# Binding a clostridial ribonuclease P protein

The ribonuclease P protein component from Clostridia poses a mixed chemical problem: at this site, greasy side chains lie among charged and polar ones. A binder must cover the former without cutting the latter off from water or hydrogen-bond partners.

Target sequence: MKNALKREKDFNYVFNKGKRVGCRTLTMVYAKSNELKVGFCVSKKHGKAVKRNYVKRVLRSAFHEYSKTLGDYYIAFIPKIRDTYCLKEISKDMQYLFSKENLFK

Starting 63-residue minibinder: MNFSNFSKDEKIIAKRTRRLMEIFYGGVDEKEFEKYLKFALKKYKKYKSLDRAFFELIQKLLS

Predicted starting complex, target first:
Amino acid sequence: MKNALKREKDFNYVFNKGKRVGCRTLTMVYAKSNELKVGFCVSKKHGKAVKRNYVKRVLRSAFHEYSKTLGDYYIAFIPKIRDTYCLKEISKDMQYLFSKENLFK
Amino acid sequence: MNFSNFSKDEKIIAKRTRRLMEIFYGGVDEKEFEKYLKFALKKYKKYKSLDRAFFELIQKLLS
Repeated sequence: MKNALKREKDFNYVFNKGKRVGCRTLTMVYAKSNELKVGFCVSKKHGKAVKRNYVKRVLRSAFHEYSKTLGDYYIAFIPKIRDTYCLKEISKDMQYLFSKENLFK
Repeated sequence: MNFSNFSKDEKIIAKRTRRLMEIFYGGVDEKEFEKYLKFALKKYKKYKSLDRAFFELIQKLLS
């Protein structure tokens, strides 16, 4: 993914300085930047490798719906612990968070 | 764990470890906090770098 949050500096910036906002399915941490980058933070608490990969795919798919409409932010998503992760529900919650925090261009 | 003996940097590491656990887990279990704090302190001692210790801790939380 071309706009993936990967660098040590960028991770530390968003997690140390970013604003934490939550909703039913997601926690989002974000900070203003000079480009859009996103990280999908799925841990062992979310499940085994197959489930974690599935959850990452859902998050990536939902984010892709909005990526061209967002301003320049570093964003990290941490999904809440759930039995199931539905694309429609995650997409709705992402839109809610982006709108609430005024992250659309 | 006794925070009164912590250096300035070690106190920063402890505070940020709690913040990261709040972000990733929605709360702080004190037993797990001590485990992650020990991990971060070990990385800080190894690399002499707060930024590297925090990055290592984030990767540990993701693993």

All structures here are computer models, and all binding effects are predicted from them rather than measured. Each variant is compared with its parent, the best design so far. Residues are the binder's unless marked as the target's.

## Q59M and L62M

Is predicted binding tighter or looser after Q59M and L62M? Tighter, and this variant becomes the parent.

On helix 3, Q59 has no steady contact, whereas M59 rests against target F11. M62 keeps the leucine's contact with target C41 and also reaches target F11. Flexible, nonpolar methionines plausibly suit that ring, though their shares cannot be separated.

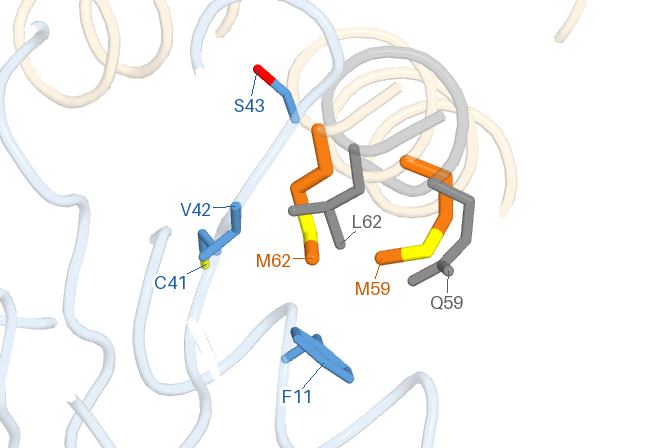
L62M and Q59M near target F11, C41, V42 and S43, with old side chains gray, new ones orange and target residues blue. The close-ups each come from a single predicted structure, whose polar contacts are dashed; the text counts only contacts that most of the models share.

## Y36F and M59Q

Would a variant with Y36F and M59Q lose grip? Yes, its grip is expected to loosen.

Position 36, on helix 2, makes no lasting contact either way. Restoring polar Q59 gives up packing on target F11, the likelier cause.

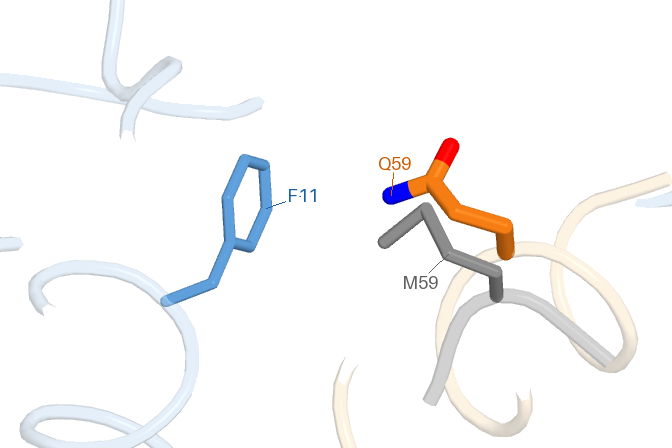
M59Q beside target F11.

## Y25F and F54R

Would adopting Y25F and F54R improve the design? No, the prediction is a lateral move, so the parent stays.

On helix 1, either ring at 25 lies against target K45. On helix 3, F54 only grazes target N12 and N16, while R54 hydrogen-bonds to both. Lost contacts, including F55's backbone bond with target N12, may offset this.

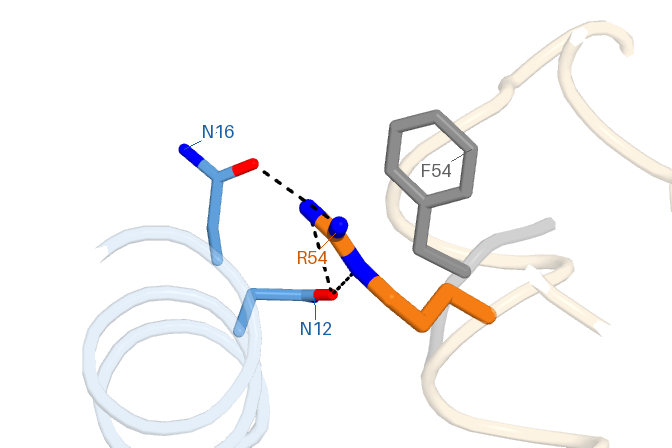
F54R with target N12 and N16.

## F24L and M59F

Are F24L and M59F favourable for binding? The pair is predicted to be unfavourable.

F24, on helix 1, spans target F15, C41 and I78; the smaller leucine misses target C41. F59 meets target F11 as methionine does. Thinner coverage at 24 may be responsible.

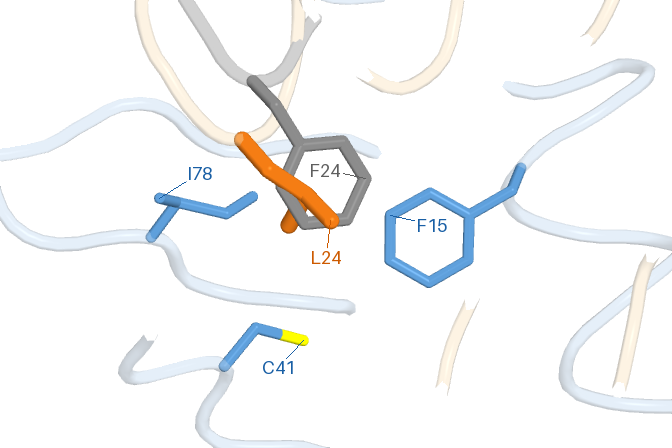
F24L with target F15, C41 and I78.

## R19L and D51R

Do R19L and D51R undermine the parent? Yes, modelled binding is far weaker.

R19, on helix 1, hydrogen-bonds to the backbone of target F15, N16 and G18, where a helix ends. Leucine's side chain cannot donate such bonds. At 51, on helix 3, arginine adds a salt bridge to target E8, apparently too little to compensate.

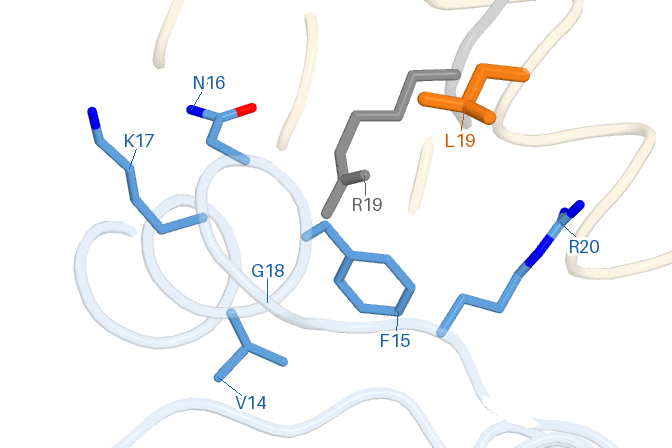
R19L with target residues V14 through G18 and R20.

## D51S and I58Y

Do D51S and I58Y tighten or loosen binding? They loosen it, by prediction.

S51 adds hydrogen bonds to target E8 and N12. On helix 3, Y58 keeps the isoleucine's packing on target F11 and F15 and bonds to target N12. However, I23 loses target V29 and F24 loses target I78, suggesting that the bulkier tyrosine displaces its neighbours.

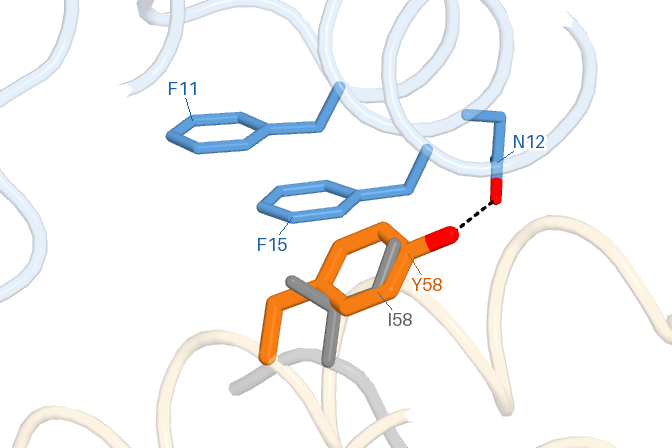
I58Y with target F11, N12 and F15.

## Y25F and D29E

Would Y25F and D29E cost the binder its grip? No, the computed grip is far tighter, and both edits enter the new parent.

F25 packs against target K45 as tyrosine does, and loop position 29 has no steady contact before or after. Elsewhere, F54 settles onto target N12, F15 and N16. The edited residues' own contacts do not explain the gain, and neither edit is tested alone.

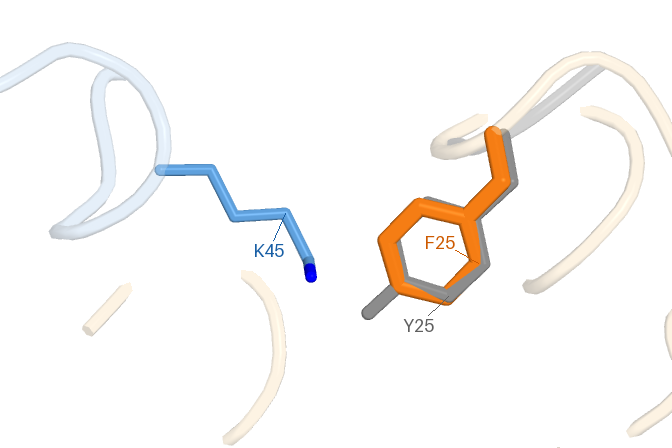
Y25F beside target K45.

## R16I and F54R

Would switching to R16I and F54R be an improvement? No, a large setback is predicted.

R16, on helix 1, brushes target N16; isoleucine makes no steady contact. R54 hydrogen-bonds to target N12 but leaves target F15. Arginine may cost more now because this parent's F54 is well packed.

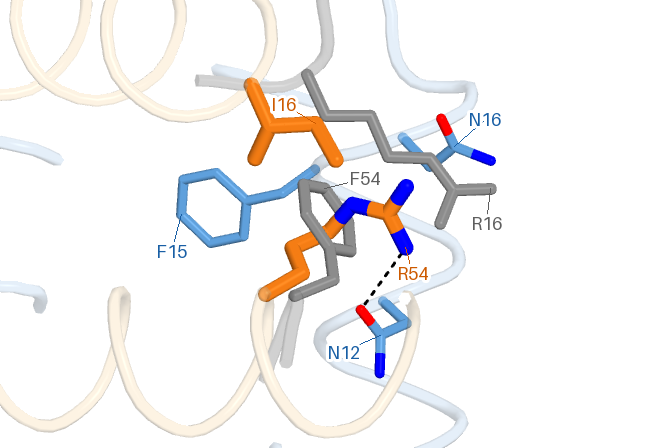
F54R and R16I with target N12, F15 and N16.

## E22W and S63D

Do E22W and S63D favour binding? They are computed to be strongly unfavourable.

On helix 1, W22 retains the backbone hydrogen bond with target R20 and adds packing there. At the chain's end, D63 loses the serine's backbone-to-backbone bond with target K44. F54 also slips off target N12 and F15, so the losses may outweigh the added packing.

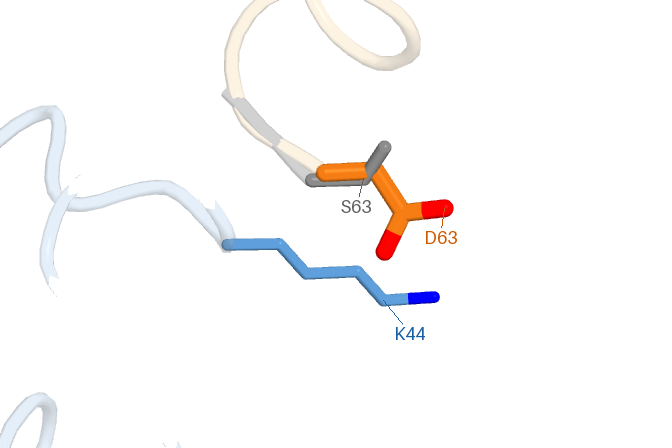
S63D beside target K44.

## L20Y and R52E

Do L20Y and R52E erode what the parent does well? Yes, predicted affinity falls sharply.

On helix 1, Y20 touches target F15 as leucine does, but F54 loses its packing, perhaps through crowding. On helix 3, E52 keeps the backbone bond with target E8 but puts a negative charge beside it, which probably repels.

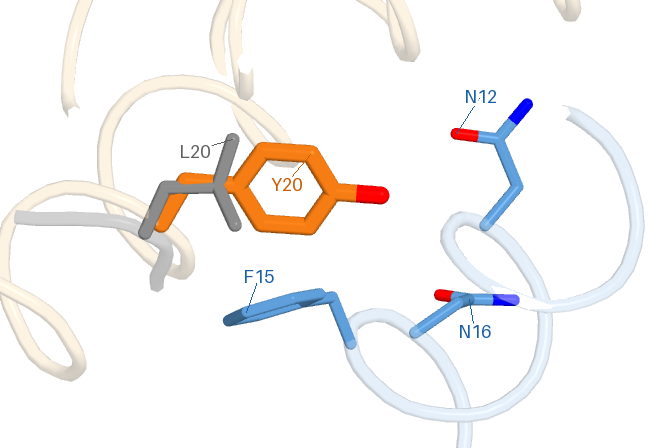
L20Y with target N12, F15 and N16.

## F25Y and F54H

Is binding tighter or looser with F25Y and F54H? Neither, really, in the model, and the parent stays.

Y25 still rests on target K45. H54 preserves packing on target N12, F15 and N16 and adds a hydrogen bond to the first. A flat ring seems to suit position 54, and the hydroxyl at 25 may matter little.

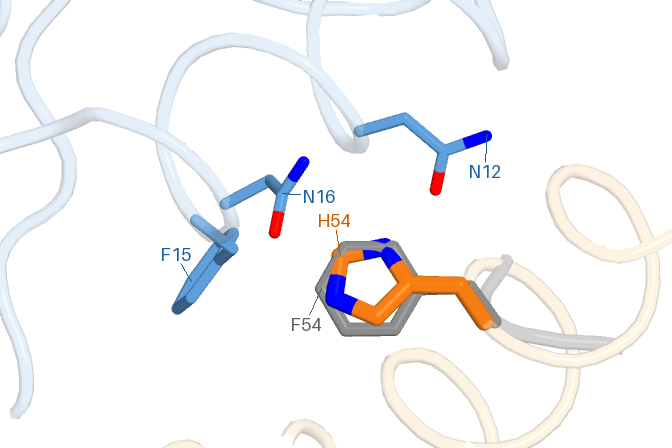
F54H with target N12, F15 and N16.

## L20F and I58S

Would the grip slip with L20F and I58S? Yes, it is expected to loosen greatly.

F20 keeps target F15 and reaches target N16, but F54 loses target N12 and F15. Small, polar S58 abandons the isoleucine's contacts with target F11 and F15, probably leaving a gap over both rings.

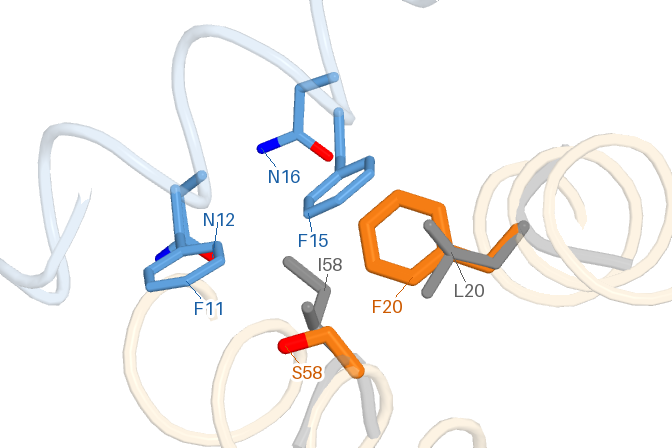
L20F and I58S with target F11, N12, F15 and N16.

## I13V and F54R

Would trading the parent for I13V and F54R help? No, the model indicates a large step back.

Position 13, on helix 1, has no steady contact with either side chain. R54 bonds to target N12 and N16 but again leaves target F15, while R19 loses two backbone partners. Arginine seems a poor substitute for the packed ring, though I13V could affect the fold.

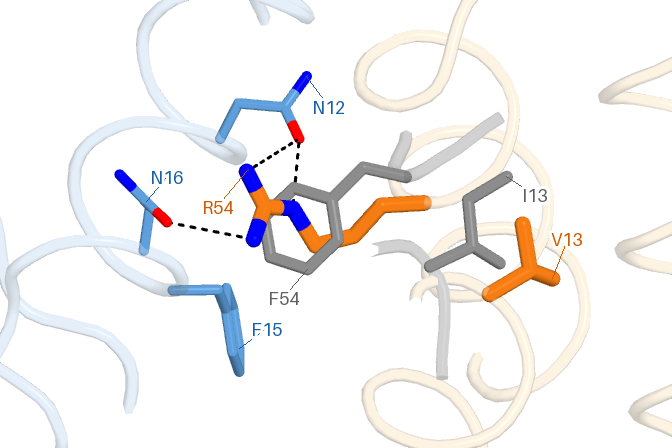
F54R and I13V with target N12, F15 and N16.

## I58V and L61R

Are I58V and L61R favourable or unfavourable? Very unfavourable, by prediction.

In the parent, I58 covers target F11 and F15, and L61, on helix 3, skims target S43. The variant cannot be placed on the target with confidence, so any cause is speculative: valine is shorter, and arginine adds positive charge against a basic protein.

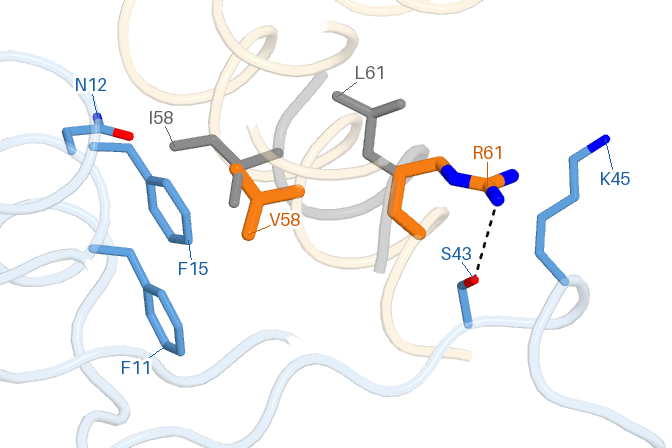
I58V and L61R with target F11, N12, F15, S43 and K45.

## L20F and E22D

Do L20F and E22D undercut the parent? Yes, computed binding weakens markedly.

D22 exchanges the backbone bond with target R20 for a salt bridge. F20 stays on target F15, but F54 loses target N12 and F15. That happens in every variant with a ring at 20, suggesting competition for space.

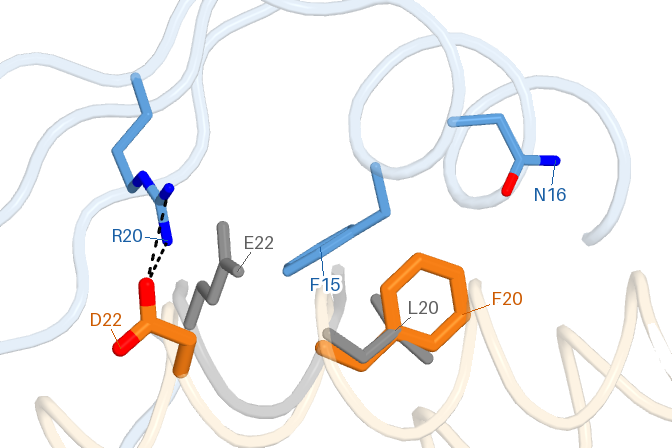
L20F and E22D with target F15, N16 and R20.

## L20V and S63G

Do L20V and S63G make binding tighter or looser? Looser, according to the model.

The smaller V20 still touches target F15. G63 loses the backbone bond with target K44, perhaps through added flexibility, and E22 loses its bond with target R20. Either edit could be responsible.

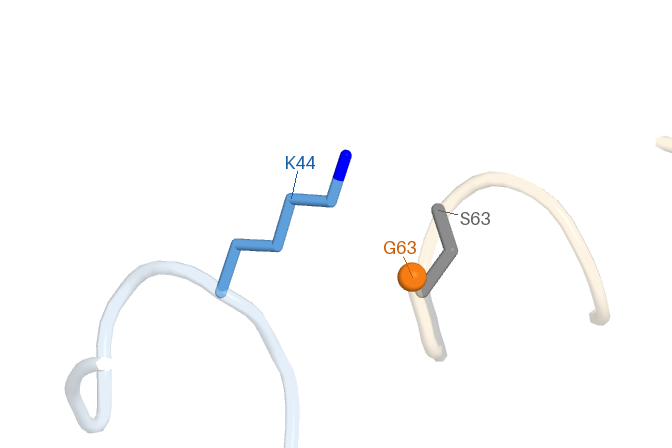
S63G beside target K44.

## What this target wants

The best design carries Y25F, D29E, Q59M and L62M, and is predicted to bind far better than the start.

Final sequence: MNFSNFSKDEKIIAKRTRRLMEIFFGGVEEKEFEKYLKFALKKYKKYKSLDRAFFELIMKLMS

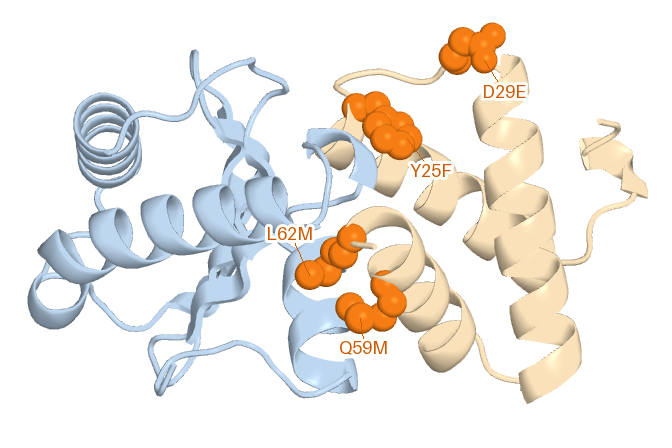
The final complex, with the target pale blue, the binder pale orange and side chains that differ from the start as orange spheres.

The predictions favor nonpolar cover over the target's two phenylalanines. F55, I58, M59 and M62 meet target F11, while L20, I23, F24, F54 and I58 meet target F15. I23 and F24 extend that cover to target V29, C41 and I78. Size appears to matter: medium aliphatic side chains at 20 and 58, methionines at 59 and 62, and rings at 24 and 54. Another ring, at 25, lies against target K45.

Around this core, the models favor keeping R19's hydrogen bonds to the target backbone, and the backbone bonds linking E22, D51, R52 and S63 to target R20, N12, E8 and K44, respectively.

Since the edits come in pairs, the warnings are inferences. The predictions argue against rings at 20, larger or smaller residues at 58, arginine in place of a well-packed F54, and an acid at 52 beside target E8. Above all, they discourage trading existing packing or backbone bonds for a new salt bridge or side-chain hydrogen bond.